Scientist: A lone tyrosine is the only aromatic residue at this site on a SpoIIIAH-like family protein from Paenibacillus. The binder is a 63-residue minibinder.

Target: APADAVTAETGSGTDQTADASKPAKDNTKADKDTAAANTEKTPAKDDAAILDEVASQSVSASSLFTNYLYEREQKNLKDQNDLLALINDMDKTPAENATAKEQLSKLEEKESKITGIEEQLQQKYGEAIVKEEAGETYTVVVLSDKLDVKQAVGIVDLVMKELSVTQDKIRVQYVSQQ

Starting binder: SEEDWTEEELEEMIELVRSIMNNYIFSDINGGDPDGPFVTKDELKEYYEELEEELEKKKKKKK

Computed backbone of the complex, before any changes:
């Protein structure tokens, strides 16, 4: 029976949305079905077994890069779709549609610059990502056992010139294959 | 390599290294790791001096 019609939601709106961020973040319980069935998260189990068979340390570092690139792709797709919707929204003024079109063009340009930087760095380091953070800050992570000062400054120089940001917006990290 | 850079490229890199040293806390190239940076301020200073030496070599070769 729908005994307590709130069954799926469990008794009222309060428990699902109430405590706002923390408990509603589901991690305490909601993930029982979604988190346990969080297939997007759990594929790592089968993948981890396969990757351990190939090369464990390289696989660990590669997962960090793969996970970030996947996340960024999802965000970029969402942003692109949102902008496309605004571009095609007949309830908006032509100026609003044009603004969305300009924003989409800028998004694509930035994505191209970031990808270009990553491709250049990947030639030297094997794996590389450029993380965009809040405040137009960027964190560059490369796969390397070690970075010296010349390599780090060179990465900063590349990012500054390609993204037209000042050096104080750039952080450099490396992760070891170990 | 720095030996292959022009005087202008060396000057640009010298300015960049100086800017990083001046804003070291804000330009933490180690991603803000509290255990300390893998590139220290002393290493930046050493590189700065190396670049200046290379620039001086190129100026002398022009003679």
């Amino acid at each position: 029976a729908p005994a307590d019609a709130v069954t799926a939601e469990t008794g009222s709106g309060t428990d699902q949305t109430a405590d706002a961020s923390k408990p509603a973040k589901d991690n305490t319980k909601a993930d029982k079905d979604t988190a346990a069935a969080n297939t997007e998260k759990t594929p790592a189990k089968d993948d981890a077994a396969i990757l351990d068979e190939v090369a464990s340390q390289s696989v660990s570092a590669s997962s960090l890069f793969t996970n970030y690139l996947y996340e960024r792709e999802q965000k970029n797709l969402k942003d692109q779709n949102d902008l496309l919707a605004l571009i095609n929204d007949m309830d908006k003024t032509p100026a609003e549609n044009a603004t969305a079109k300009e924003q989409l063009s800028k998004l694509e340009e930035k994505e191209s610059k970031i990808t270009g930087i990553e491709e250049q760095l990947q030639q030297k380091y094997g794996e590389a990502i450029v993380k965009e953070e809040a405040g137009e800050t960027y964190t560059v992570v490369v796969l390397s056992d070690k970075l010296d000062v010349k390599q780090a400054v060179g990465i900063v120089d590349l990012v500054m010139k390609e993204l037209s940001v000042t050096q104080d917006k750039i952080r450099v990290q490396y992760v070891s294959q170990q | 390599s720095e030996e292959d850079w022009t005087e202008e490229e060396l000057e640009e890199m010298i300015e960049l290294v100086r800017s990083i040293m001046n804003n070291y806390i804000f330009s933490d190239i180690n991603g803000g790791d509290p255990d300390g940076p893998f590139v220290t301020k002393d290493e930046l200073k050493e590189y700065y001096e190396e670049l200046e030496e290379e620039l001086e070599k190129k100026k002398k070769k022009k003679k």

How do they meet?

Colleague: Every structure and binding effect here comes from computation, with nothing measured. That tyrosine, the target's Y174, lies on a strand beside a valine-rich helix. The binder meets this surface with two helices and their connecting loop. Residues numbered 147 and above belong to the target, and the lower numbers to the binder.

Scientist: Each step mutates the parent sequence, the best design so far. What do L16F, S27A and Y47F do?

Colleague: Predicted affinity falls sharply. In the parent, L16 on helix 1 nestles against target V153, D157, M160 and Q167, while Y47 on helix 2 covers V149, K150 and V153. Loop residue S27 has no lasting contact. A rigid ring may fit poorly at position 16, but the variant has no reliable bound model to check.

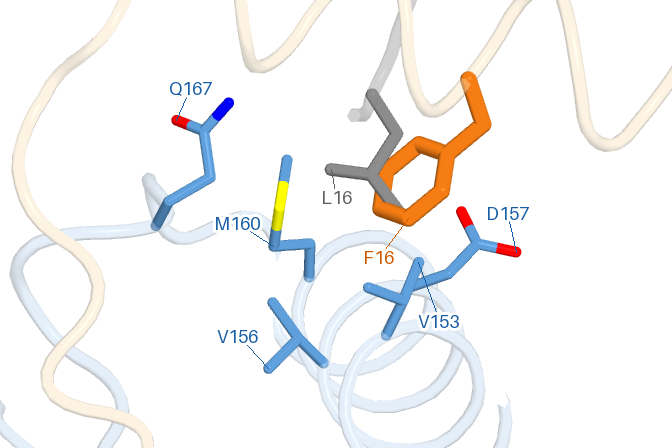
L16F, with the old side chain gray, the new one orange, and target V153, V156, D157, M160 and Q167 blue. These views use one predicted model apiece and draw its polar contacts as dashes; a bond that most other predictions lack is treated as absent in the text.

Scientist: What about L16I with F38W?

Colleague: That is a far poorer predicted binder. Isoleucine, which branches nearer the backbone, keeps only D157 among leucine's partners. In the loop, W38 retains target L147 and Y174 but trades V172 for A152. Binder M13 gains V153, apparently too little compensation.

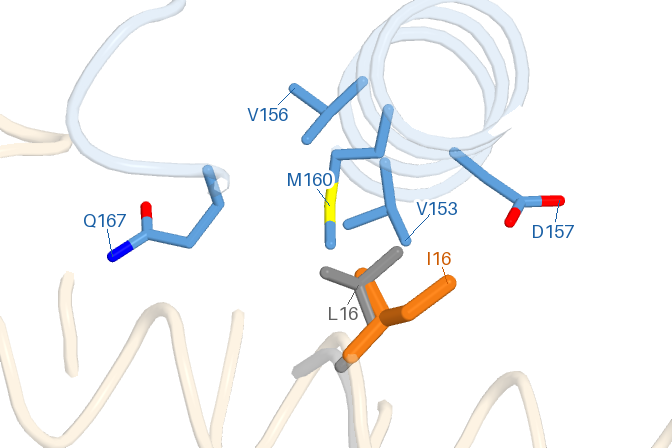
L16I beside target V153, V156, D157, M160 and Q167.

Scientist: And E43R, Y47W and E50D, all on helix 2?

Colleague: They are predicted to impair binding severely. Positions 43 and 47 both lose target V149, and position 50 loses its salt bridge to K150, plausibly because aspartate is shorter. Binder I20 also replaces V17 against V153.

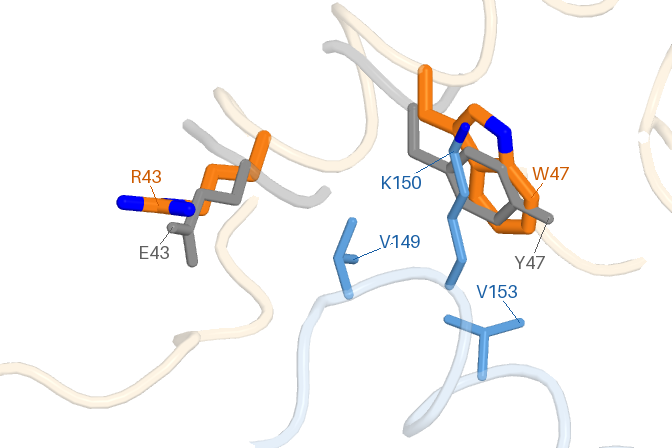
Y47W and E43R with target V149, K150 and V153.

Scientist: How do I20R and F26L fare on helix 1?

Colleague: Predicted affinity drops steeply, and the binder cannot be placed with confidence. I20 rests against target Q167 in the parent, whereas F26 has no regular partner. A long, charged arginine may be hard to accommodate beside the target's valines.

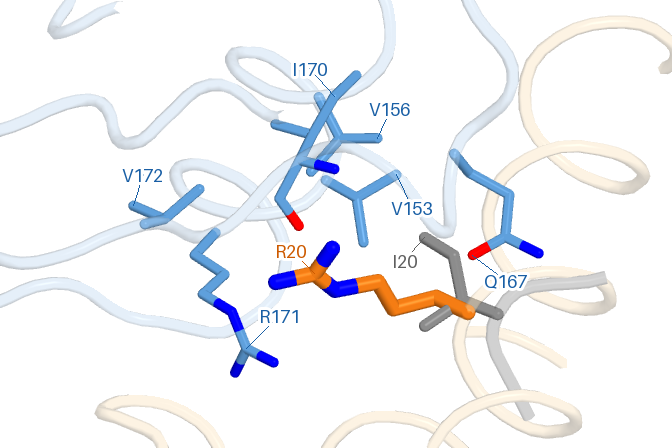
I20R, overlaid on the parent's pose, with target V153, V156, Q167, I170, R171 and V172.

Scientist: What happens with E12N, L16M and S27I?

Colleague: The result is a much poorer predicted binder, with no dependable pose. On helix 1, neutral asparagine cannot reproduce E12's salt bridge to target K161, and flexible methionine may fill L16's place less snugly. Neither effect can be separated from the loop mutation.

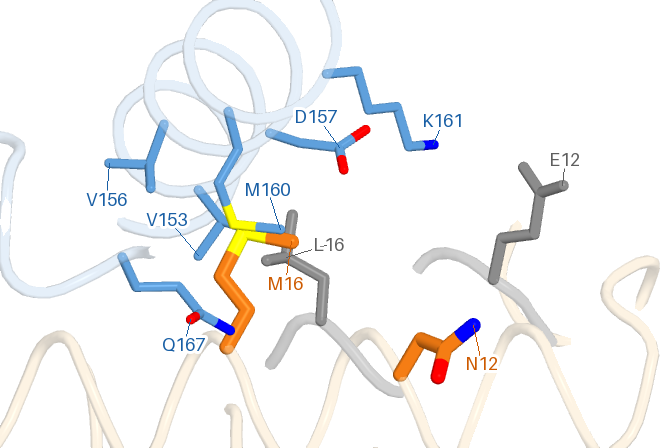
L16M and E12N near target V153, V156, D157, M160, K161 and Q167.

Scientist: And N23A with I29P?

Colleague: Predicted affinity is about unchanged, and the parent sequence stays. Position 23 on helix 1 only grazes target Q167 either way. Proline gives up I29's loop contact with V172, which suggests that this contact is dispensable.

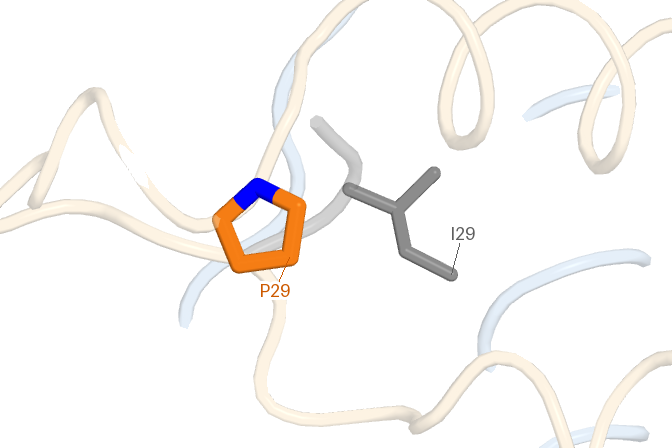
I29P, with the parent overlaid on the new pose and no target residue near enough to draw.

Scientist: What about E43K and L44A?

Colleague: Together they are predicted to weaken binding greatly. Both helix 2 positions go from lying against target V149 to merely brushing it. The binder shifts, and I20 gains V153. Losing the cover over V149 is a likely cost, since alanine offers much less nonpolar surface than leucine.

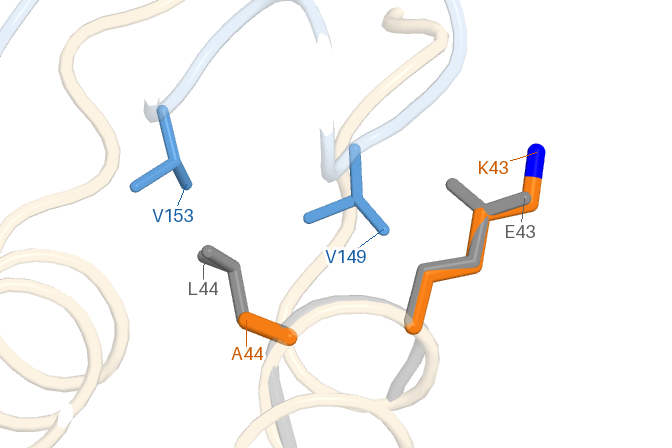
L44A and E43K beside target V149 and V153.

Scientist: How about E12R, F26I and F38L?

Colleague: Predicted binding holds roughly level, so the parent is kept. R12 swaps the salt bridge with target K161 for one with D157, while sitting near K161's like charge. Position 26 still has no steady contact. L38 keeps Y174 but loses L147 and V172, so either the ring is not essential or the changes offset each other.

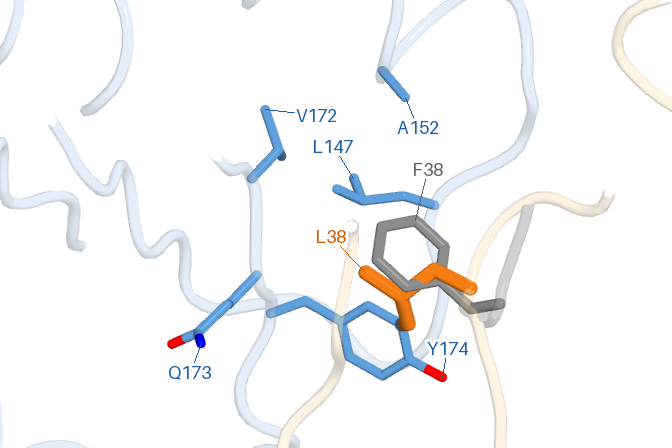
F38L with target L147, A152, V172, Q173 and Y174.

Scientist: What do N30Y and Y47K give?

Colleague: A far poorer predicted binder, whose placement is uncertain. Loop residue N30 only skims target V172 and Q173 in the parent. Lysine at 47 removes the ring lying across V149, K150 and V153, and its charge may repel K150.

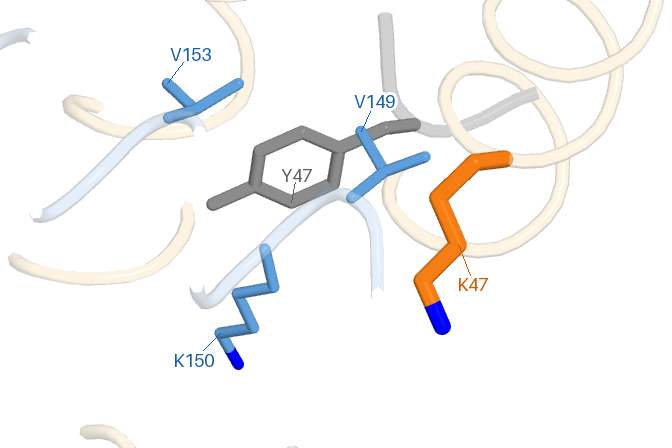
Y47K near target V149, K150 and V153.

Scientist: And I20T with Y47F?

Colleague: Predicted affinity falls a long way, and no trustworthy pose emerges. Threonine puts a smaller, more polar group where I20 meets target Q167, while phenylalanine removes only Y47's hydroxyl. Either could matter, and the contacts don't settle which.

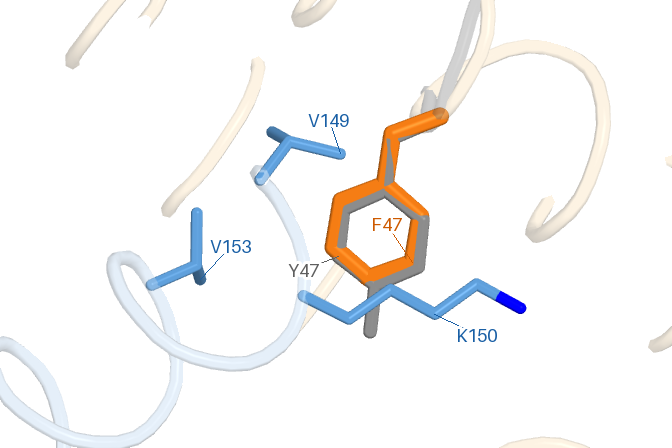
Y47F, overlaid on the parent's pose, with target V149, K150 and V153.

Scientist: What about E2Q and L16E?

Colleague: The pair is predicted to impair binding badly, leaving the complex unresolved. E2, near the binder's N-terminus, hardly reaches target K150. L16E is the likelier cause, since it would put a carboxylate between nonpolar V153 and M160, next to negatively charged D157.

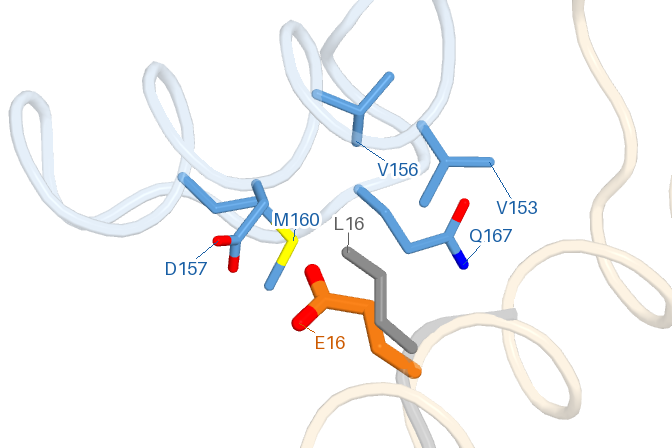
L16E, overlaid on the parent's pose, with target V153, V156, D157, M160 and Q167.

Scientist: How do L16A and I29M fare?

Colleague: There is a large fall in predicted affinity, with no convincing bound arrangement. Alanine is probably too short to span V153 and M160 as leucine does. I29M alters the loop's contact with V172, although the earlier tolerance of I29P points suspicion toward position 16.

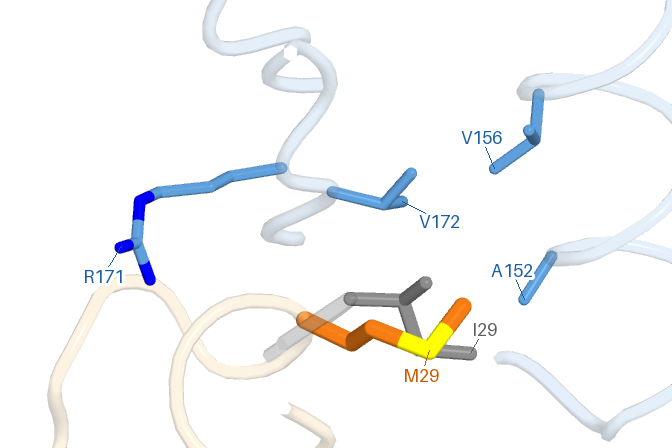
I29M, overlaid on the parent's pose, with target A152, V156, R171 and V172.

Scientist: What happens with S19E and G36L?

Colleague: Predicted affinity rises, and this becomes the parent sequence. On helix 1, S19's hydrogen bond to target Q167 gives way to a glancing contact. In the loop, G36 has no steady partner, but leucine settles against V172. The pose shifts, and binder D35 gains a salt bridge to R171 and a backbone hydrogen bond with V172. Leucine may anchor the loop along the target's strand, though this step doesn't isolate it.

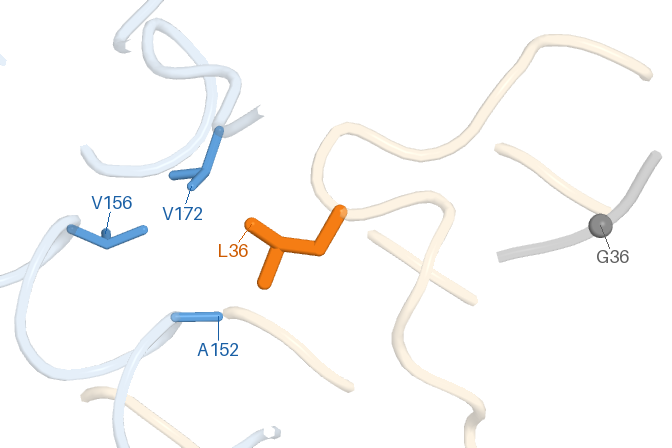
G36L, with the parent overlaid on the new pose, beside target A152, V156 and V172.

Scientist: From that parent, what do L44V and Y47Q do?

Colleague: They make a much poorer predicted binder that lacks a well-defined pose. Valine shortens the side chain facing target V149, and glutamine replaces the ring over V149, K150 and V153 with a polar amide. Both plausibly thin helix 2's nonpolar face.

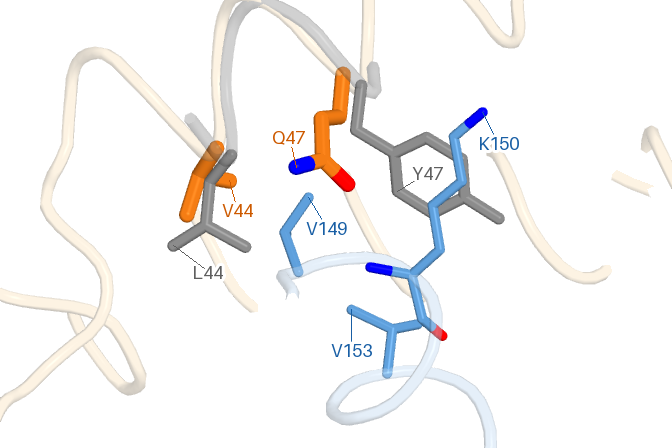
Y47Q and L44V, overlaid on the parent's pose, with target V149, K150 and V153.

Scientist: And L36V with Y47K?

Colleague: Predicted affinity plunges, and the binding mode is unclear. Valine may not reach target V172 as leucine does, while lysine again replaces Y47's broad packing surface with a positive charge near K150.

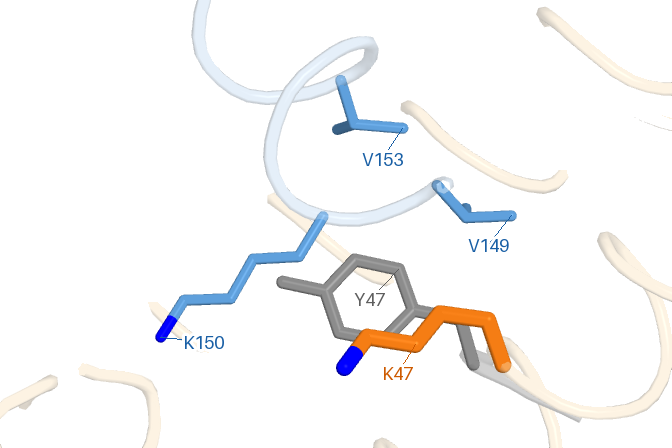
Y47K beside target V149, K150 and V153.

Scientist: What about M13R, I29N and D33G?

Colleague: These are predicted to improve binding, and all are carried forward. On helix 1, M13's packing against target V153 and D157 becomes a salt bridge from R13 to D157. Position 29 has no steady contact in this parent or the variant. Neither has D33, but G33 lightly touches Q167 and D168, and removing a negative charge there may let the loop approach.

Elsewhere, binder P34 gains V156 and N23 hydrogen-bonds to Q167, while L16 and I20 lose Q167 and E12 comes near D157's like charge. No single mutation can take the credit.

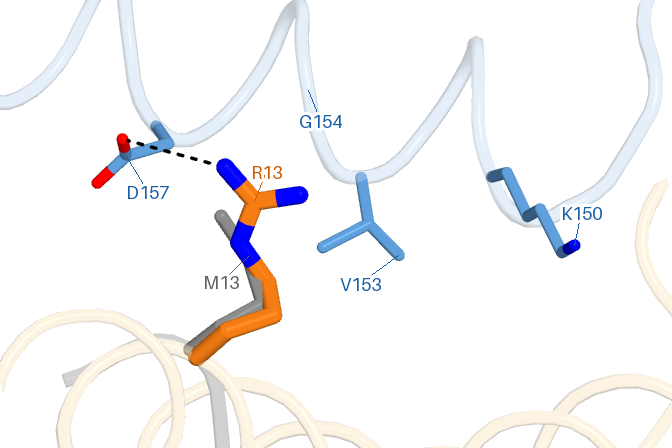
M13R with target K150, V153, G154 and D157.

Scientist: Which design is best overall?

Colleague: The one carrying M13R, S19E, I29N, D33G and G36L. It is a far better predicted binder than the start, with a confidently modelled interface.

Final binder: SEEDWTEEELEERIELVREIMNNYIFSDNNGGGPDLPFVTKDELKEYYEELEEELEKKKKKKK

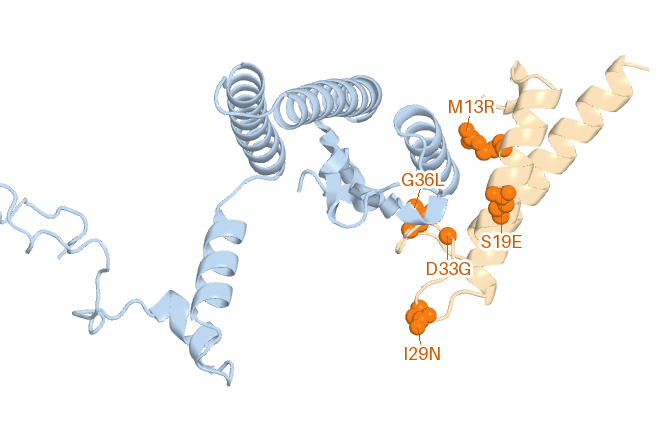
The final complex, with the target pale blue, the binder pale orange and side chains that differ from the start as orange spheres.

Scientist: So what does this target want from a binder?

Colleague: The predictions favor nonpolar cover over its helix. Binder L16 lies against V153 and M160, I20 against V153, and V39, L44 and Y47 gather around V149, joined by E43. Along the strand, they favor a close-fitting loop: L36 meets A152, V156 and V172, P34 meets V156, and F38 reaches L147 and Y174. D35 pairs its backbone with I170 and V172 and its charge with R171.

Around that core, the favored design matches opposite charges, R13 with D157, E12 with K161 and E50 with K150, while E19 and N23 hydrogen-bond to Q167. Positions 12, 23, 29 and 38 show some latitude.

The predictions argue against replacing L16 or Y47, shrinking L44, or making position 20 polar. Every variant doing so is a far poorer predicted binder, though each carries other mutations too, so the blame on any one position remains an inference.